# Tuning a minibinder against a bacterial Cu-Zn superoxide dismutase

Target, a bacterial Cu-Zn superoxide dismutase: MKLTLITFSLILFAGCAEQNNMNHQTEAENADFYELVTVLHPTMGSQAEGVVRFYQTDEGIRVVAEISQLEPNSAHGFHIHEFGDCTAPDGTSAGGHFDPHDQPHAGPEDDERHVGDMGNLVADENGIADIDYVDPVLSFTGEDSILGRGVIVHAGEDDLESQPTGDAGARLACGVIGVAQSE

Starting minibinder, 70 residues: MKRYRLLRKQRVSSNYAMARVRDENGKKKTLLYPASDFRRYDAPNTYLEVEEIEKIETPKGPIYRVRLLR

Co-folded model of the target and the binder:
Amino acid sequence: MKLTLITFSLILFAGCAEQNNMNHQTEAENADFYELVTVLHPTMGSQAEGVVRFYQTDEGIRVVAEISQLEPNSAHGFHIHEFGDCTAPDGTSAGGHFDPHDQPHAGPEDDERHVGDMGNLVADENGIADIDYVDPVLSFTGEDSILGRGVIVHAGEDDLESQPTGDAGARLACGVIGVAQSE
Amino acid sequence: MKRYRLLRKQRVSSNYAMARVRDENGKKKTLLYPASDFRRYDAPNTYLEVEEIEKIETPKGPIYRVRLLR
């Protein structure tokens, strides 16, 4: 119906193959959203809370997080988990790290890592952690999509090597990644 | 003066922030700078211009205390 019925060679020349190739390059930009967000709520026995925002960029997903009520002067594993399910009081309902490619646990700068391996938050003397970086592995679409997954802040430091979790310990905060309202 | 591509920044105390950066040769470094500059100039994937003040050896490698110039 659209162009193939009536269109002259000029429209066909301009349109189909080139536009289809362009769609692959802009798949993330053609999503209904350019920003994802999670509100982190404390697990049982924790007061940790905060917000993590994810922004689509040309070089990956920018991650901006502010978490408070952490142990002062401490490091905390910070990971995306497979399930956006914070129903268990201890956060265990979120499952393990999001790892669709069966890679080892590692740090965010390593070539082989879980998709969810975002490294550590560092809390200052007021118990506040503030981080901003671009992650080249995270995605809003496809097999690596973080939409609908869980975010967990752990009680301990991720050592970036121990399998499968970096020995980061208990889960202090949990949140589900959803689509943010763009303005 | 040194120029680095900013990869990751995070506040580590009320007085200091850290930046993970890449130099012109692709080598990654860790910078330590005043927390008051944390939000001032930089989004990731931009460049920082710094004056290196001291090199601090740690078990996890060197950290470079700097003053941000831009």

The binder's first strand pairs with a target strand through backbone hydrogen bonds to target D130 and D132. The surrounding target surface is largely acidic, with E59, E109, D124, E125 and E157, but it also offers the basic R62 and nonpolar surfaces on V122, I131, Y133 and V134.

All structures and effects described here are model predictions, untested by experiment. Each round mutates the parent sequence, meaning the best design so far, and is judged against it. Mutations always refer to the binder.

## The paired strand and its neighbors

Round 1, R20F/F38M, gives a large predicted loss. In the parent sequence, binder R20 forms a salt bridge with target E109, and binder F38 rests against target D130. The variant cannot be placed reliably on the target, so its contacts are unknown. Phenylalanine cannot supply the charge and methionine lacks the flat ring, so either change could be responsible.

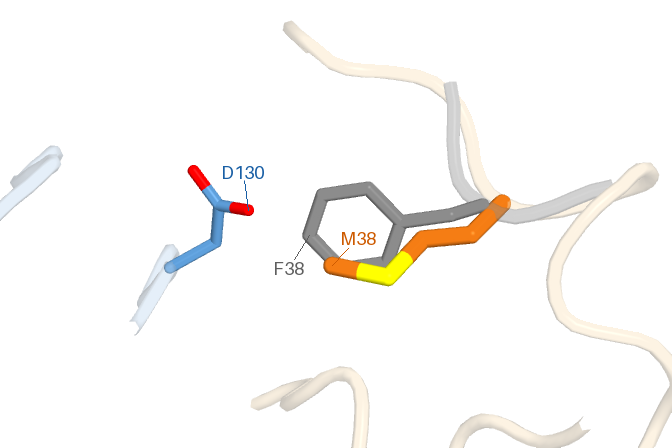
F38M beside target D130, with the old side chain in gray, the new one in orange and the target residue in blue. Dashes in these pictures mark polar contacts in a single prediction; the text counts only contacts that most of the models share.

Round 2, R11Y/A43D, is also predicted to be very harmful. Binder R11 holds target D130 through both a backbone hydrogen bond and a salt bridge, while binder A43 only grazes target R62. No dependable arrangement emerges for the variant. Removing a positive charge while adding a negative one plausibly suits this acidic surface poorly.

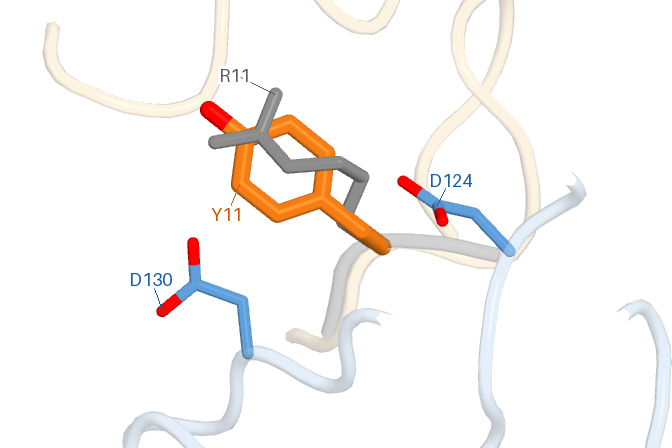
R11Y with target D124 and D130, the variant overlaid on the earlier design's pose.

In round 3, K9H is predicted to bind more weakly. Binder K9 pairs its backbone with target D132, lies against that residue and forms a salt bridge to it. Histidine is shorter and mostly uncharged, so it may be a poorer partner, although the modelled complex is too uncertain to show this.

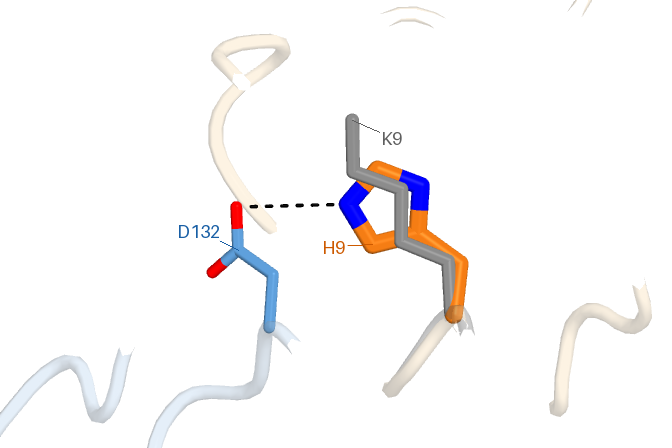
K9H next to target D132.

Round 4 makes S14R, which is computed to be unfavorable. Binder S14, in the loop after the first strand, hydrogen-bonds to target E125 through both backbone and side chain. Arginine offers a complementary charge, yet the variant has no clear placement. A small hydroxyl group may fit here in a way that a long side chain cannot.

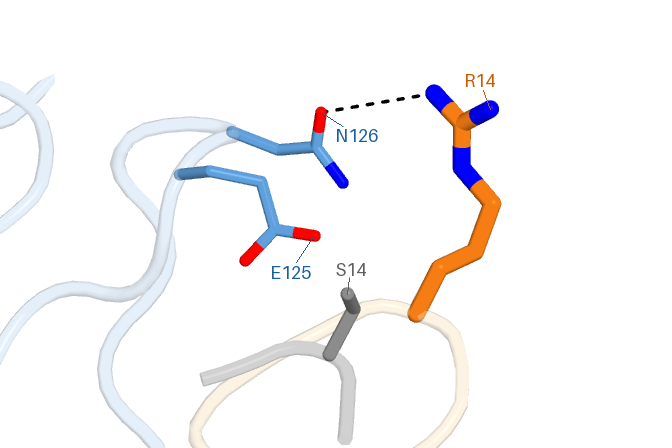
S14R near target E125 and N126.

Round 5 combines R11Y/F38M, for a predicted loss. Both original binder residues touch target D130, one through charge and backbone pairing, the other through packing. The new contacts cannot be assigned. Both mutations have appeared in other losing pairs, but neither is tested alone, so their separate costs remain unknown.

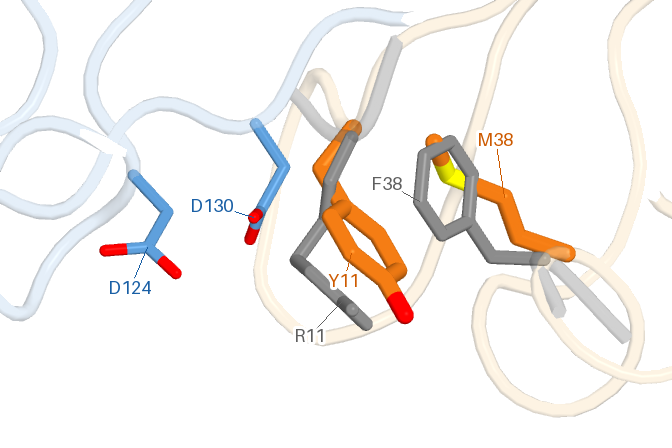
R11Y/F38M with target D124 and D130.

## Around target V122, D130 and D132

In round 6, V12I is predicted to be harmless but brings no gain, so the starting design remains the parent sequence. Binder V12 sits against target V122, and isoleucine keeps that nonpolar contact. The site appears to accommodate the extra carbon without rewarding it.

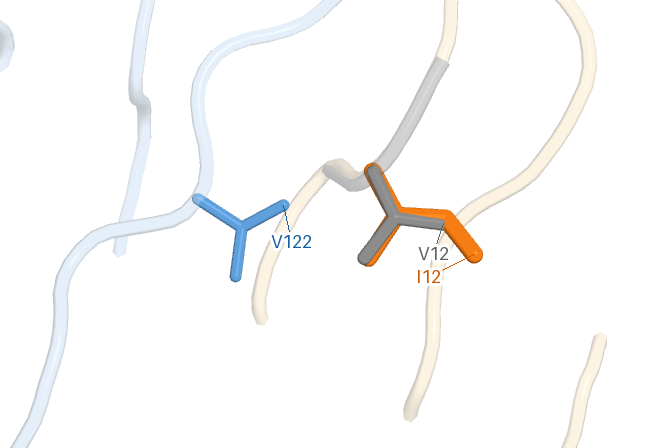
V12I against target V122.

Round 7, V12I/F38Y, yields a predicted gain and becomes the parent sequence. Binder I12 still touches target V122. Binder Y38 retains the packing against target D130 and adds hydrogen bonds to that residue's side chain and backbone. Since V12I alone is neutral, the tyrosine probably supplies the benefit by adding a hydroxyl while preserving the ring. In this design, the salt bridge from binder R11 goes to target D124.

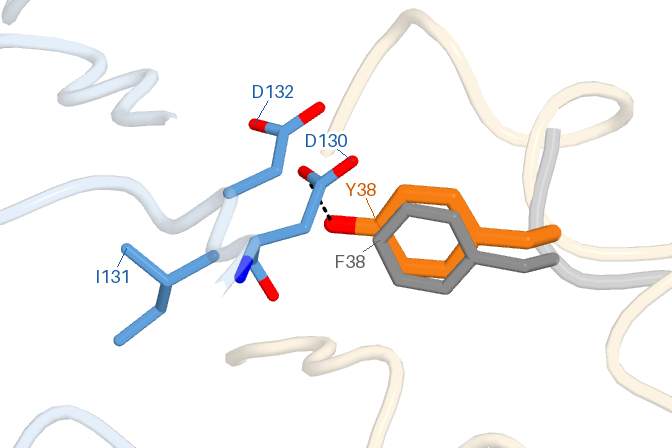
F38Y with target D130, I131 and D132.

Round 8 tries R11K/Y38R, and the variant is predicted to bind more weakly. At stake are binder R11's bridge to target D124 and binder Y38's contacts with target D130. Both replacements are positive, yet no reliable complex results. This suggests that shape and hydrogen-bond geometry matter alongside charge at one or both positions.

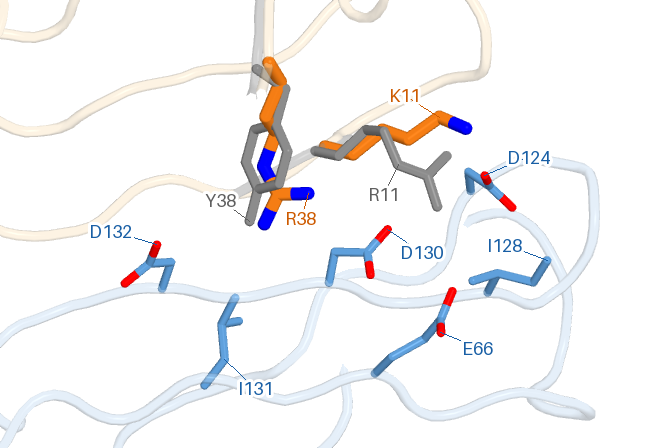
R11K/Y38R among target E66, D124, I128, D130, I131 and D132.

K9Y, in round 9, is computed to be unfavorable. Binder Y9 keeps the backbone pairing and packing with target D132, but an ordinary hydrogen bond replaces the salt bridge. Together with K9H, this suggests that the position prefers a flexible, positive side chain to a ring, without establishing whether charge or shape matters more.

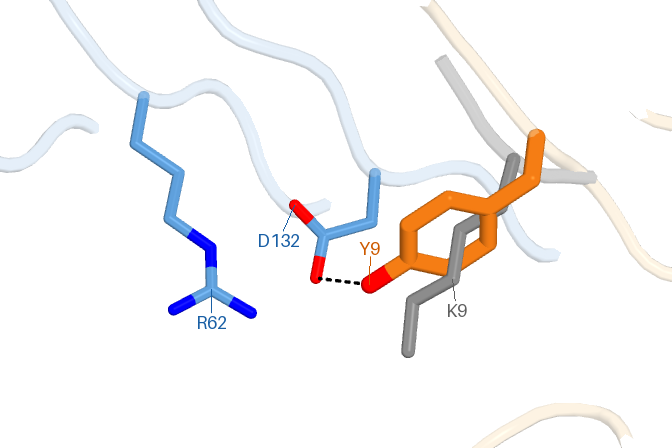
K9Y with target R62 and D132.

## The binder loop facing target E59 and R62

Round 10, Y38A/N45Q, is predicted to be harmful. Alanine removes the ring and hydroxyl that binder Y38 presents to target D130. Glutamine lengthens binder N45, which hydrogen-bonds to target E59 and lies against E59 and V134. The variant's position is unresolved, so losing the tyrosine is a plausible cause that cannot be separated from N45Q.

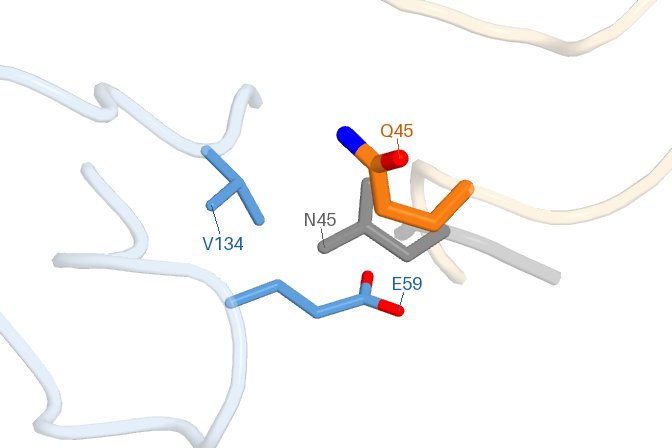
N45Q near target E59 and V134.

Round 11 introduces D42Q, which is computed to be neutral and is not kept. Binder D42 makes a backbone hydrogen bond to target R62 but sits close to the like charge of target D132. Glutamine keeps the bond and removes the charge, so that repulsion apparently costs little.

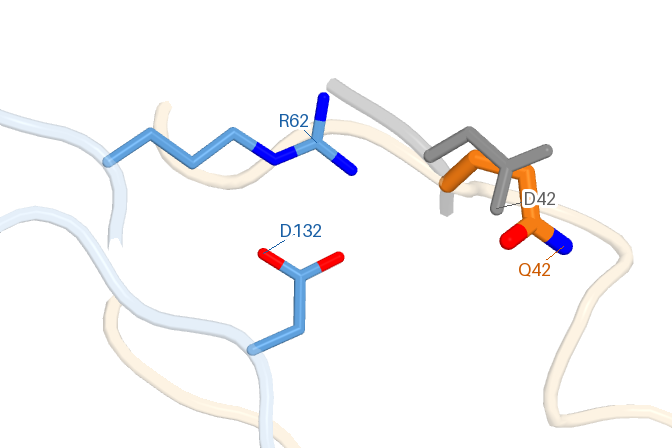
D42Q with target R62 and D132.

In round 12, D42E/N45Y leaves predicted binding about the same, and the parent sequence stays. Binder E42 has no lasting contact, and binder Y45 gives up target E59 and V134, only brushing target R62. Binder P44 also loses contact with target D132 and V134. New hydrogen bonds, from binder R8 and Y38 to the backbones of target N120 and I131 respectively, may offset these losses.

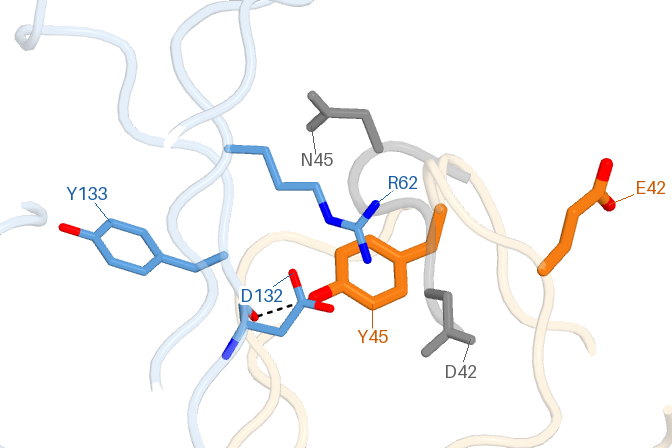
D42E/N45Y with target R62, D132 and Y133, the old binder overlaid on the new pose.

## Around target I131 and Y133

Round 13, Q10K/P44F, brings a large predicted loss. Binder Q10 lies against target V122 and I131, while binder P44 nestles among target R62, D132, Y133 and V134. Lysine may bring a charge too close to nonpolar side chains, or the rigid phenyl ring may crowd the loop. With no trustworthy model of this complex, the cause stays open.

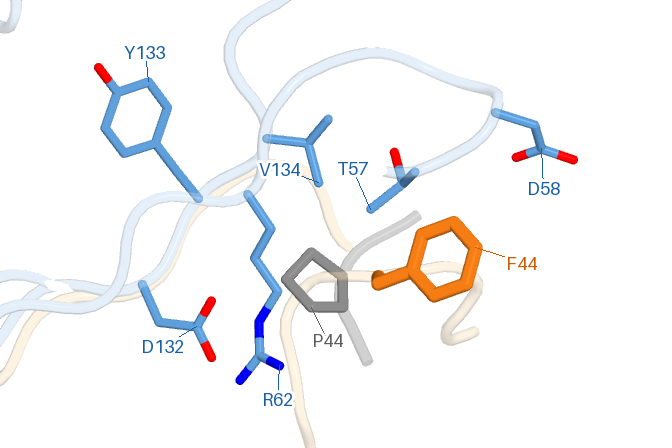
P44F with target T57, D58, R62, D132, Y133 and V134.

R8H/D42T, in round 14, is predicted to make little difference and is set aside. Binder R8 touches target I131 and Y133 and hydrogen-bonds to the backbone of target M118, whereas histidine touches target P108 and Y133. Binder T42 makes no persistent contact.

Elsewhere, binder K9 trades its backbone pairing and salt bridge with target D132 for another hydrogen bond to that backbone and contact with target Y133. Binder Q10 gains a bond to the backbone of target N120, and binder R5 loses its bridge to target E59. The exchanges appear to balance.

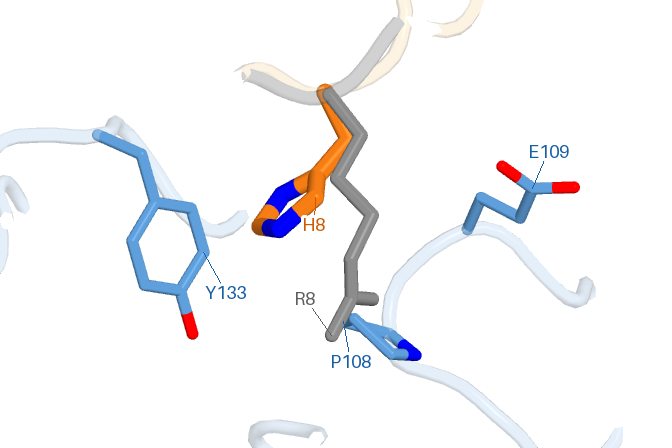
R8H with target P108, E109 and Y133, the old binder overlaid on the new pose.

Round 15 makes P44L, which is predicted to bind much more tightly and becomes the parent sequence. Leucine leaves proline's partners and rests against target T57. Binder A43 gains a backbone hydrogen bond to target D132, binder D42 settles against target R62, and binder Q10 bonds to the backbone of target V122. Proline restricts the backbone, so replacing it may let the loop seat better. The gain comes despite losing binder K9's salt bridge and binder N45's contacts with target E59, so neither seems indispensable.

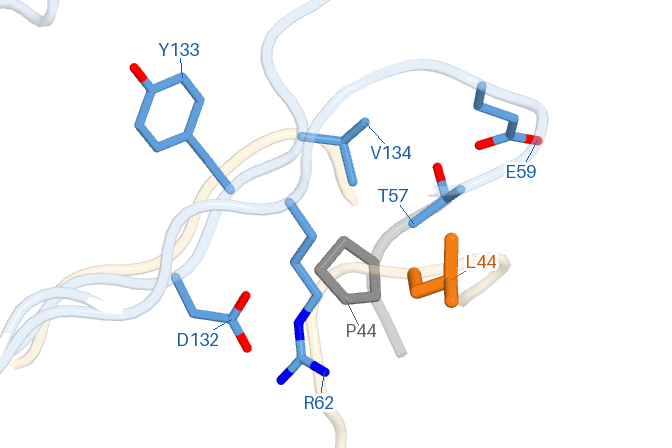
P44L with target T57, E59, R62, D132, Y133 and V134.

## Target E109 and the nearby nonpolar surface

In round 16, K28N is predicted to be harmless, with no gain to carry forward. The salt bridge from binder K28 to target E109 becomes a hydrogen bond from asparagine. A neutral polar partner seems sufficient, perhaps because binder R20 also engages that glutamate.

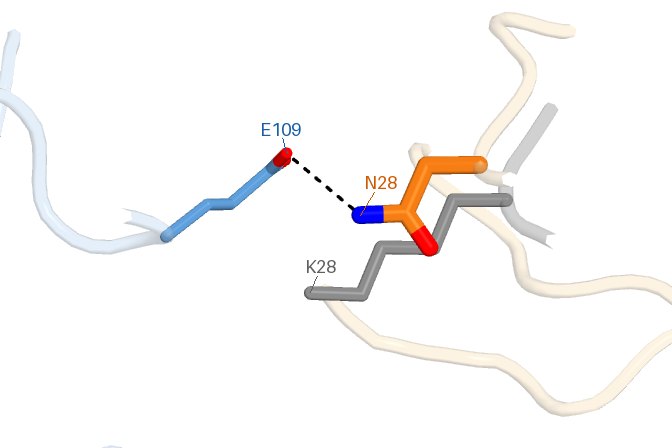
K28N beside target E109.

Round 17, R8M/N15E, is computed to be favorable, and both mutations are kept. Binder M8 preserves the contacts with target I131 and Y133 but gives up arginine's hydrogen bonds to the backbones of target M118 and N120. Binder Q10 gains packing against target L121 and V122, while binder R20 loses packing against target E109 but retains a salt bridge. Binder position 15 has no stable contact before or after. Methionine's nonpolar character is thus an appealing explanation, but an indirect effect of N15E cannot be excluded.

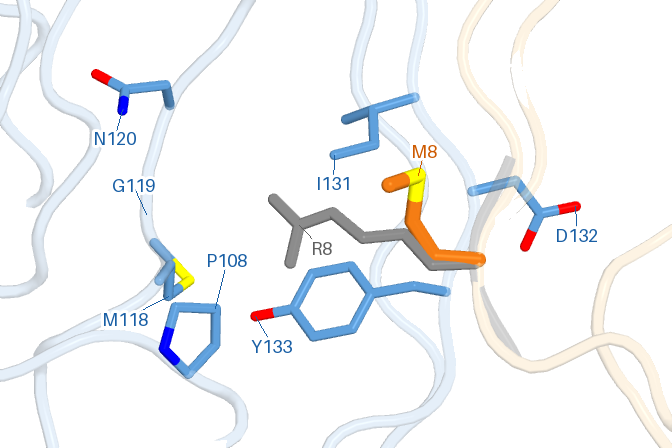
R8M with target P108, M118, G119, N120, I131, D132 and Y133.

## The interface as a whole

The best design carries R8M/V12I/N15E/F38Y/P44L, a large predicted gain over the start.

Final sequence: MKRYRLLMKQRISSEYAMARVRDENGKKKTLLYPASDYRRYDALNTYLEVEEIEKIETPKGPIYRVRLLR

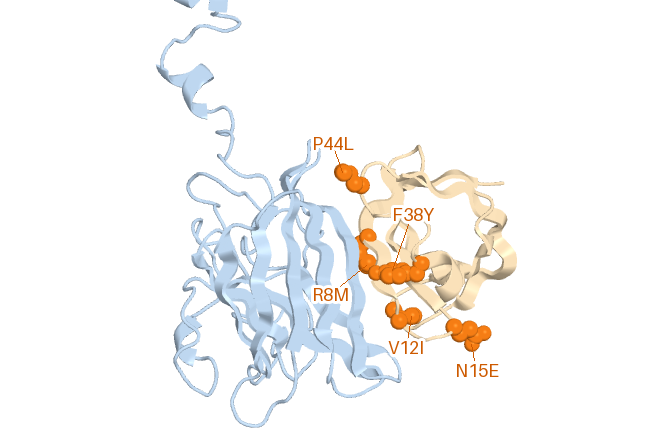
The final complex, with the target in pale blue, the binder in pale orange and the side chains that differ from the start as orange spheres.

The predictions favor a binder strand that pairs with target D132 and D130 through K9 and R11, with R11 also bridging to target D124. Alongside them, the uncharged binder residues M8, Q10 and I12 cover target L121, V122, I131 and Y133. In the loops, the favored choices are a small hydrogen-bonding serine at 14 for target E125, tyrosine at 38 for target D130, and leucine at 44 for target T57. Binder R5, R20, K28 and K60 meet the surrounding glutamates, though position 28 also accepts asparagine, and position 42 tolerates several polar side chains.

The predictions disfavor rings at binder position 9 and arginine at 14. Less certainly, because the evidence comes from paired mutations, they argue against replacing binder Q10, R11 or R20, removing the ring at 38, or placing aspartate at 43 or phenylalanine at 44. Even on this acidic target, they favor side chains that fit the local surface over positive charge alone.